Mutations in a minibinder against flagellar FliJ

The target is the flagellar FliJ protein from Spirochaetota.

Target sequence: MTAEIQLMTQFQFSLETLLSLRREQEQECEIALSRAVGRLVNIEKQIEDAAKKGEEVFLAGGNTLELLRLRENVWQKSRQDIQKLQEPREEARQQVSKERHVYRQAHAKKMALEKLREKRKEEWKIKIKREEIKQLDEVAKGAAARMKLRGGE

Starting binder sequence: QKSESSSSKSALQILQKLLLRVNDPALDKIVPILDRMDEDDDGDDDDEDDERLDRLEKRIEKQLKKAQEFFEELDEDEDEDDDDEDED

Structure prediction before any mutation:
Amino acid sequence: MTAEIQLMTQFQFSLETLLSLRREQEQECEIALSRAVGRLVNIEKQIEDAAKKGEEVFLAGGNTLELLRLRENVWQKSRQDIQKLQEPREEARQQVSKERHVYRQAHAKKMALEKLREKRKEEWKIKIKREEIKQLDEVAKGAAARMKLRGGE
Amino acid sequence: QKSESSSSKSALQILQKLLLRVNDPALDKIVPILDRMDEDDDGDDDDEDDERLDRLEKRIEKQLKKAQEFFEELDEDEDEDDDDEDED
């Protein structure tokens, strides 16, 4: 009891090193997910830009045969550019899904240790409080015994 | 301060990856126990859950110590031949 209390003057979590590693792994997984999302957003922006170019030519107006043919060419180019981006977009979507799954697993394992650490810390606080009460009682018993020895006899 | 040998950095990274993999099964068991205790229905089953948590924590701590000892042996005796076996 007394030796155990001396070891518990500062809270120490038995798995602190593992928790630190899980925190680092979660951060690495979060960075990887952010990179995958960034790639997907980039591709979607390129698709949006290609679509806007097609729309701008359509809205420009003009009725000469040359202008109508130019509109057709620009619209076809826009469709071709969007079509070429579909496979990279799907690949990027799949990569985001994979990295999200990896991140969720890393987060769950980190949270298991965070919750365990918090539970052990609350248990430690209760033990320290109870030991403080015991030490106060022992001081009071010692003082009472010394008073009896001096006053009685 | 440690010597800044690059082999110490590689060894730490390998130890980190080993520790993460070895402890996955025990951590998967800890999460539902903690979730059940947080929901707390005033049951007296907390003593059983506390014992399960204590056993899982000690199991993980033993695995950490074994991984550290194994790693120190590899670092000292890098003949690097053959101990890649998964023998569980």

All structures and outcomes here are computed predictions, and none has been tested by experiment.

1. Is binding impaired by E57M? Prediction: Yes, severely. In the starting design, our first baseline, Glu57 on binder helix 2 forms a salt bridge with target Arg120, hydrogen-bonds to target Ser14 and rests against target Leu15 and Leu116. Methionine offers length but no charge, and this candidate has no reliable modelled placement. The baseline stays.

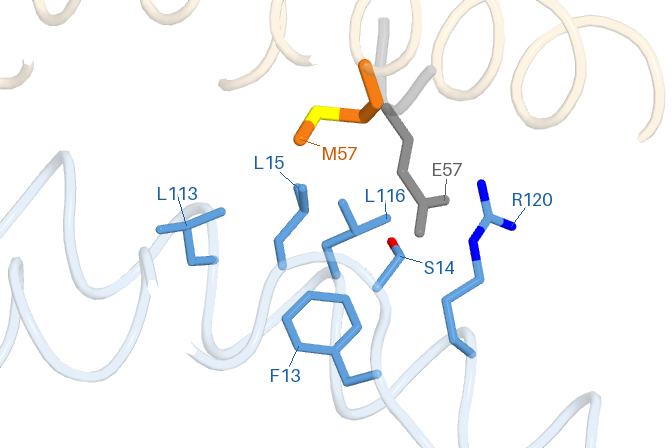
E57M overlaid on the baseline pose near target Ser14, Leu15, Leu116 and Arg120, with the old side chain gray, the new one orange and target residues blue. In every panel, a dashed line is a polar contact in that particular model; the discussion ignores those that don't recur across predictions.

2. Would D24L+L64I disrupt binding to the target? Prediction: Yes, binding is weakened. Binder Asp24, on helix 1, pairs with target Arg22 and Lys109, while binder Leu64, on helix 2, touches target Leu18. The new contacts are uncertain. Losing the salt bridges is a plausible cost, but the reshaped side chain at 64 may contribute, and neither mutation is kept.

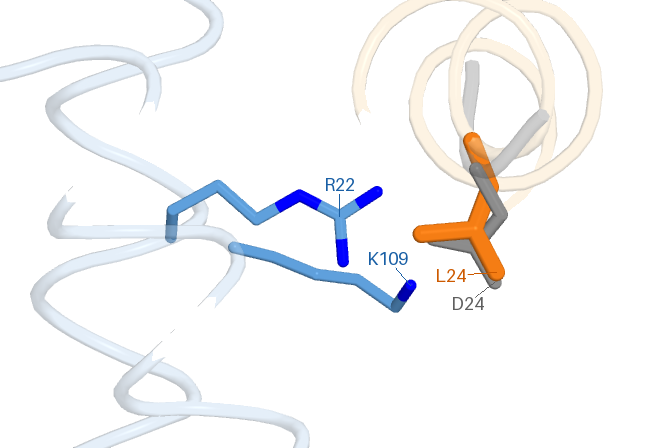
D24L overlaid on the baseline pose, with target Arg22 and Lys109.

3. With E57A, does the binder become less sticky toward the target? Prediction: Yes, far less sticky. Alanine removes both the charge that meets target Arg120 and the reach toward target Leu15 and Leu116. No dependable bound arrangement emerges, so the binder keeps Glu57.

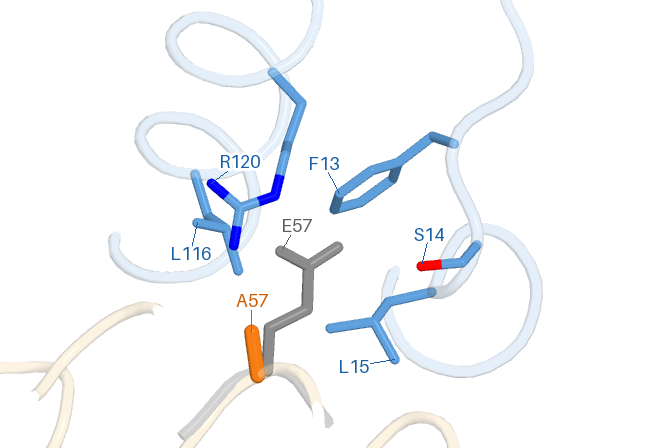
E57A with target Ser14, Leu15, Leu116 and Arg120.

4. Which word fits binding with S8A+L34F: stronger or weaker? Prediction: Stronger. On binder helix 1, position 8 makes no steady target contact before or after. Binder Leu34 lies against target Lys115 and Leu116, and Phe34 additionally reaches target Lys119, perhaps because its broad ring covers more of the lysine's hydrocarbon stem. Elsewhere, binder Asp38 replaces Asp35 as the salt-bridge partner of target Lys115, binder Leu27 gains contact with target Arg22, and binder Met37 leaves target Lys119. Neither mutation is isolated, and both enter the new baseline.

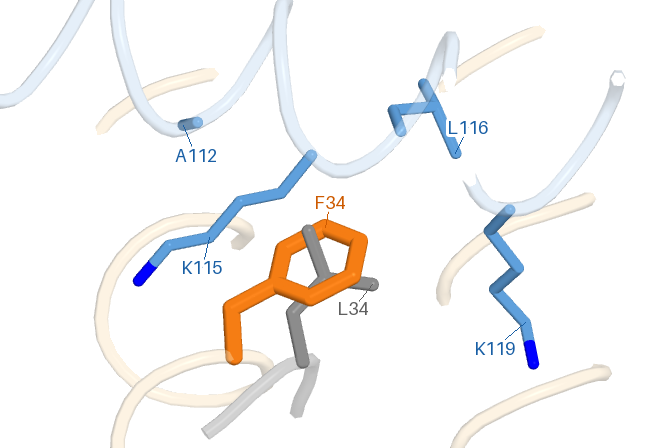
L34F with target Ala112, Lys115, Leu116 and Lys119.

5. Should Q16I+V31I bind worse than the baseline? Prediction: Yes, far worse. On binder helix 1, Gln16 rests on target Leu21, and Val31 grazes target Ala108 and Ala112. Isoleucine might seem suited to such nonpolar neighbours, yet the candidate cannot be placed with confidence. The contacts do not explain the loss, and the pair is dropped.

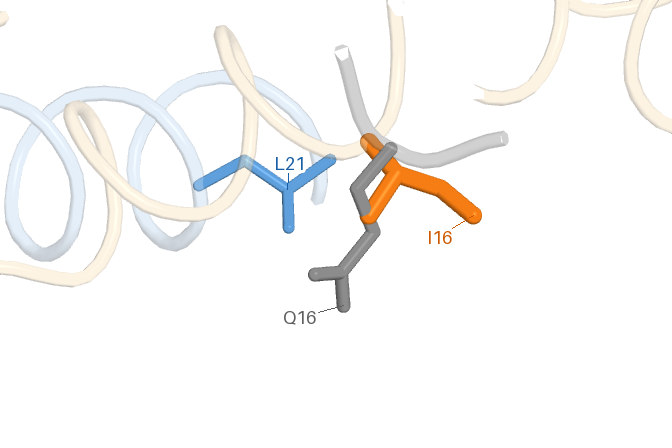
Q16I overlaid on the baseline pose, with target Leu21.

6. Is binding impaired by V31I+E57Q? Prediction: Yes, greatly. Isoleucine enlarges the binder's lightly engaged position 31, while glutamine removes the charge facing target Arg120. The lost salt bridge is a reasonable suspect, but the new contacts are unresolved and this candidate cannot separate the mutations. The baseline stands.

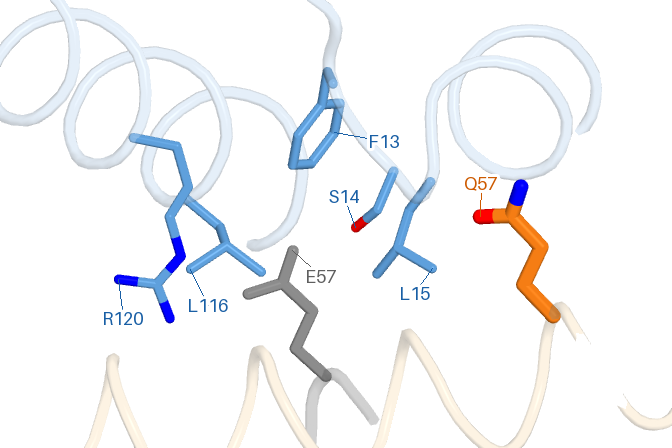
E57Q overlaid on the baseline pose, with target Ser14, Leu15, Leu116 and Arg120.

7. Would E57L+E61Y disrupt binding? Prediction: Yes, badly. Leucine cannot reproduce binder Glu57's polar bonds to target Ser14 and Arg120. One turn along helix 2, bulky tyrosine replaces binder Glu61, which only brushes target Ser14 and Leu15. With both acids gone, no convincing complex is modelled, and neither mutation carries forward.

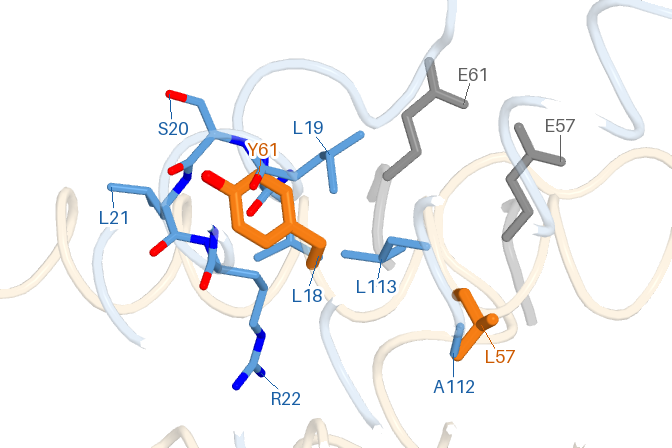
E57L+E61Y overlaid on the baseline pose, with target residues including Leu18, Leu21, Arg22 and Leu113.

8. With E57Q alone, does the binder become less sticky? Prediction: Yes, much less. Glutamine keeps roughly glutamate's size and can still hydrogen-bond, but it cannot form the salt bridge to target Arg120, and the binder's placement becomes uncertain. Since methionine and alanine also fare poorly, the negative charge appears to be what matters. Binder Glu57 stays.

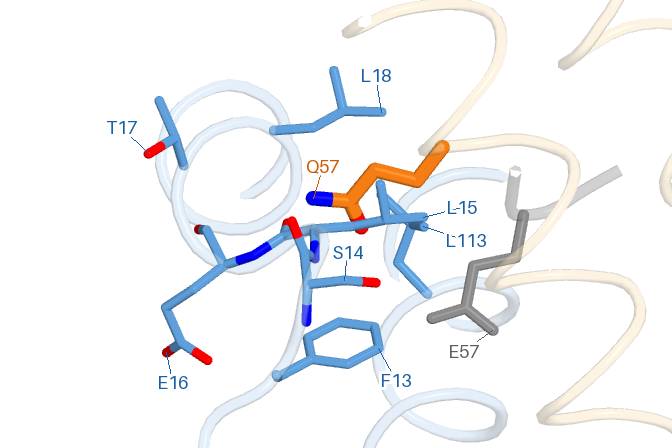
E57Q overlaid on the baseline pose, with target residues including Ser14, Leu15, Leu18 and Leu113.

9. Is binding with Q16N+D28N stronger or weaker? Prediction: Far weaker. On binder helix 1, Asn16 shortens the side chain that meets target Leu21, and Asn28 neutralizes the acid paired with target Lys109. The new contacts cannot be trusted, so lost reach, lost charge or both could be responsible. The baseline is unchanged.

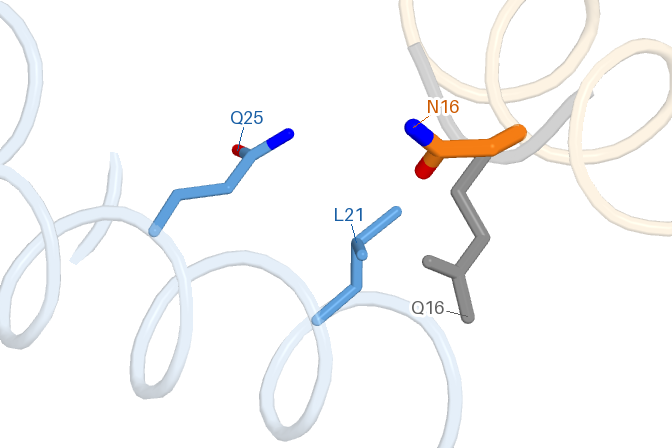
Q16N with target Leu21 and Gln25.

10. Should we expect L27K+E61Y to bind worse than the baseline? Prediction: Yes, much worse. Leu27 on binder helix 1 nestles among target Arg22, Lys109 and Leu113, where a lysine could be repelled by the two basic residues. The binder also trades Glu61, near target Ser14 and Leu15, for a large ring. No clear binding arrangement results, the cause stays open, and both mutations are discarded.

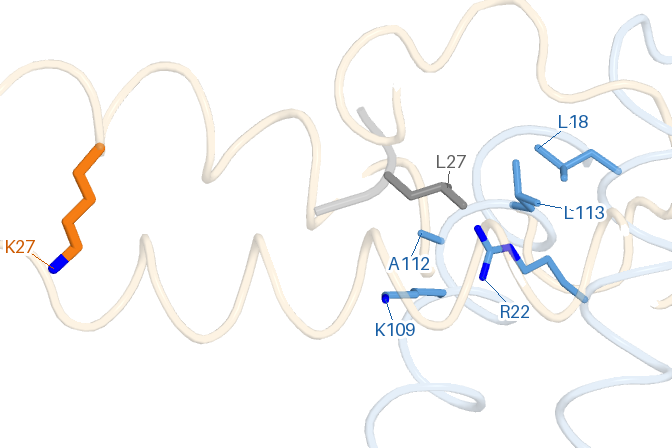
L27K overlaid on the baseline pose, with target Arg22, Lys109 and Leu113.

11. Is binding impaired by D28H? Prediction: Yes, sharply. Binder Asp28 forms a salt bridge with target Lys109, whereas histidine is bulkier and mostly neutral, and it leaves the complex poorly defined. This single mutation suggests that a small acid suits the position, consistent with candidate 9. Asp28 is retained.

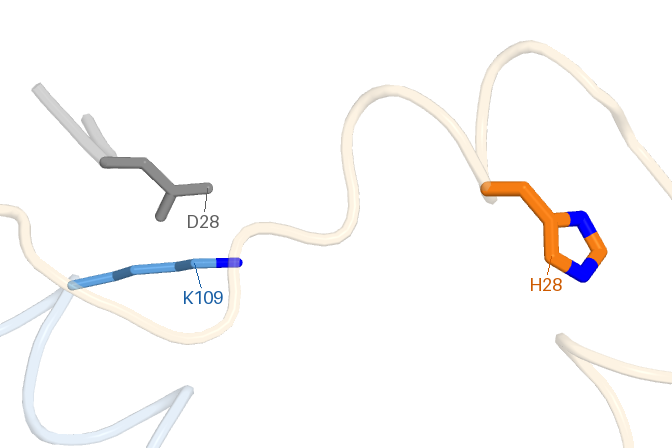
D28H overlaid on the baseline pose, with target Lys109.

12. Would L27A+E57L disrupt binding? Prediction: Yes, severely. Alanine at binder position 27 removes most of the side chain lying against target Arg22, Lys109 and Leu113, and leucine at 57 cannot pair with target Arg120. No reliable placement is found. Losing Glu57 could suffice, so we learn little about position 27, and the baseline holds.

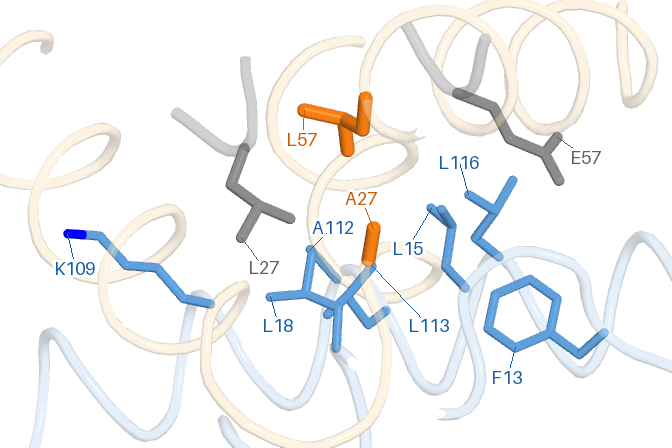
L27A+E57L overlaid on the baseline pose, with target Leu15, Lys109, Leu113 and Leu116.

13. With A26I, does the binder become less sticky? Prediction: No, it becomes stickier. Neither alanine nor isoleucine at this helix 1 position touches the target steadily. On helix 2, however, binder Glu61 now lies against target Ser14 and hydrogen-bonds to it. The larger side chain may adjust how the binder's helices sit together, though the contacts do not establish that. This candidate becomes the baseline.

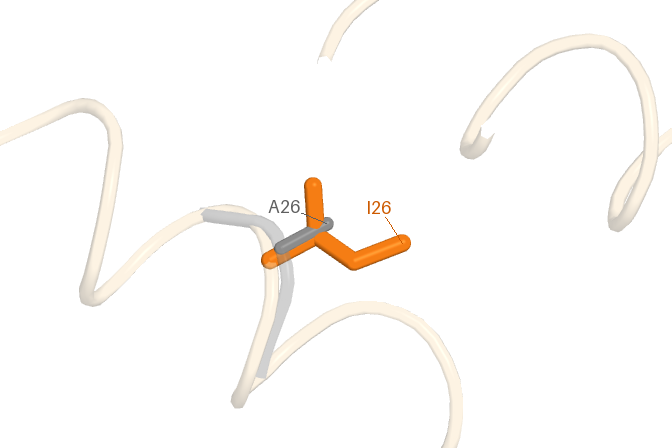
A26I, with no target residue close enough to be drawn.

14. Stronger or weaker: which describes binding with L19R+L53F? Prediction: Much weaker. Leu19 on binder helix 1 skims target Leu21, and Leu53 on binder helix 2 leans on target Lys119. Arginine brings charge to a nonpolar neighbour, and phenylalanine may crowd its site. With the new contacts undetermined, neither can be singled out, and both leucines stay.

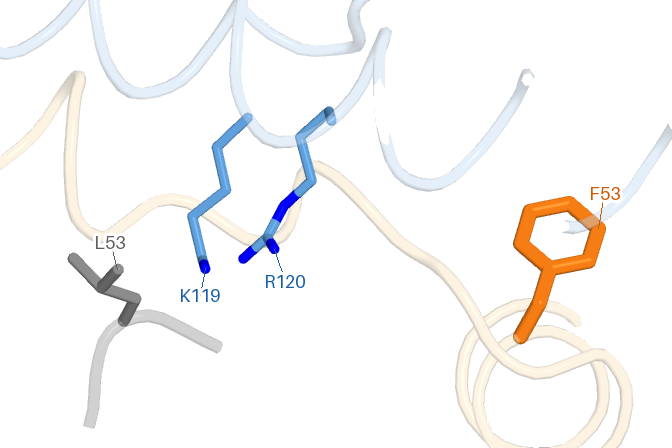
L53F overlaid on the baseline pose, with target Lys119 and Arg120.

15. Should N23T+I60L bind worse than the baseline? Prediction: No, it should bind better. On binder helix 1, Thr23 keeps asparagine's contact with target Leu18 and adds a hydrogen bond to target Arg22. On binder helix 2, Leu60 keeps isoleucine's contact with target Leu15 and also reaches target Leu18. Binder Leu19 and Leu64 gain contacts with target Leu18 and Thr17, respectively. Binder Glu57 loses its hydrogen bond to target Ser14 and its contact with target Leu15, but keeps its salt bridge. A closer fit around target Leu18 may explain the gain, and the pair joins the baseline with shared credit.

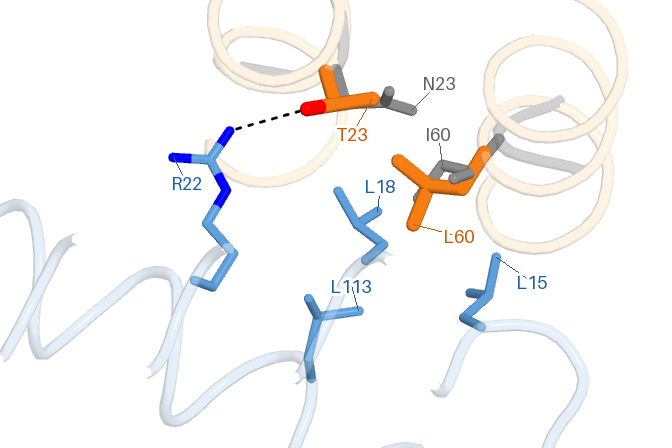
N23T+I60L with target Leu15, Leu18, Arg22 and Leu113.

16. Is binding impaired by V31I alone? Prediction: No, it is about the same. Binder Val31 touches target Ala108, and Ile31 also reaches target Lys109 without evident benefit. This tolerance points toward Q16I as the trouble in candidate 5, although the baseline has changed since then. The binder keeps Val31.

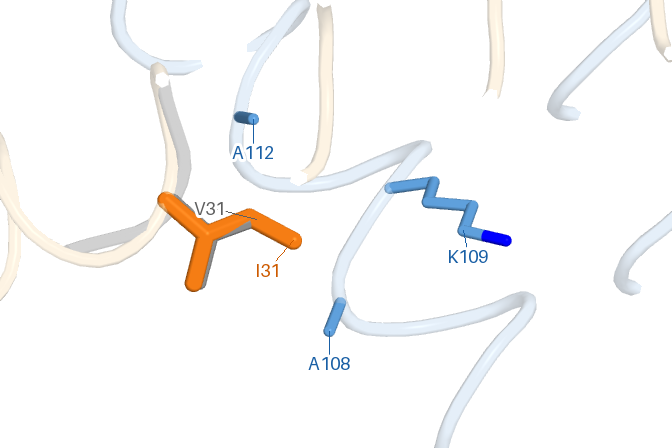
V31I with target Ala108, Lys109 and Ala112.

The best design is candidate 15, which carries S8A+N23T+A26I+L34F+I60L. Its interface is modelled with confidence, and it is predicted to bind far better than the starting design.

Final sequence: QKSESSSAKSALQILQKLLLRVTDPILDKIVPIFDRMDEDDDGDDDDEDDERLDRLEKRLEKQLKKAQEFFEELDEDEDEDDDDEDED

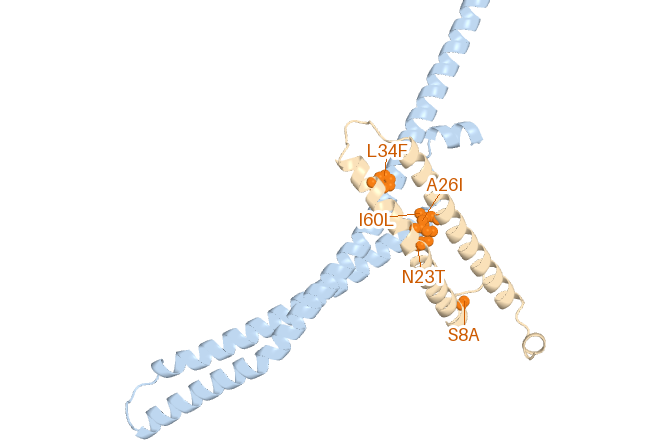
The final complex, with the target pale blue, the binder pale orange and side chains that differ from the start as orange spheres.

What does this target want from a binder? The predictions favor acids facing its basic residues. The clearest cases are binder Glu57 against target Arg120 and binder Asp28 against target Lys109. Binder Asp24, bridging target Arg22 and Lys109, has support only from a double mutation. Binder Asp38, Asp50 and Asp54 add modelled salt bridges to target Lys115, Lys119 and Arg120, respectively.

Between these charges, the predictions favor close nonpolar contact: binder Leu20 against target Leu21, binder Leu27 against target Leu113, binder Phe34 across target Lys115, Leu116 and Lys119, and binder Leu60 against target Leu15 and Leu18. The binder's small, polar Thr23 supplies a hydrogen bond, although it, Phe34 and Leu60 are each favored only within a pair of mutations. Binder Ile26 appears to help indirectly, and position 31 accepts valine or isoleucine.

The predictions argue most firmly against removing the charge at binder position 57 or placing histidine at 28. More tentatively, they disfavor replacing binder Gln16, putting positive charge at 19 or 27, and introducing large rings at 53 or 61, since those changes appear only alongside other mutations.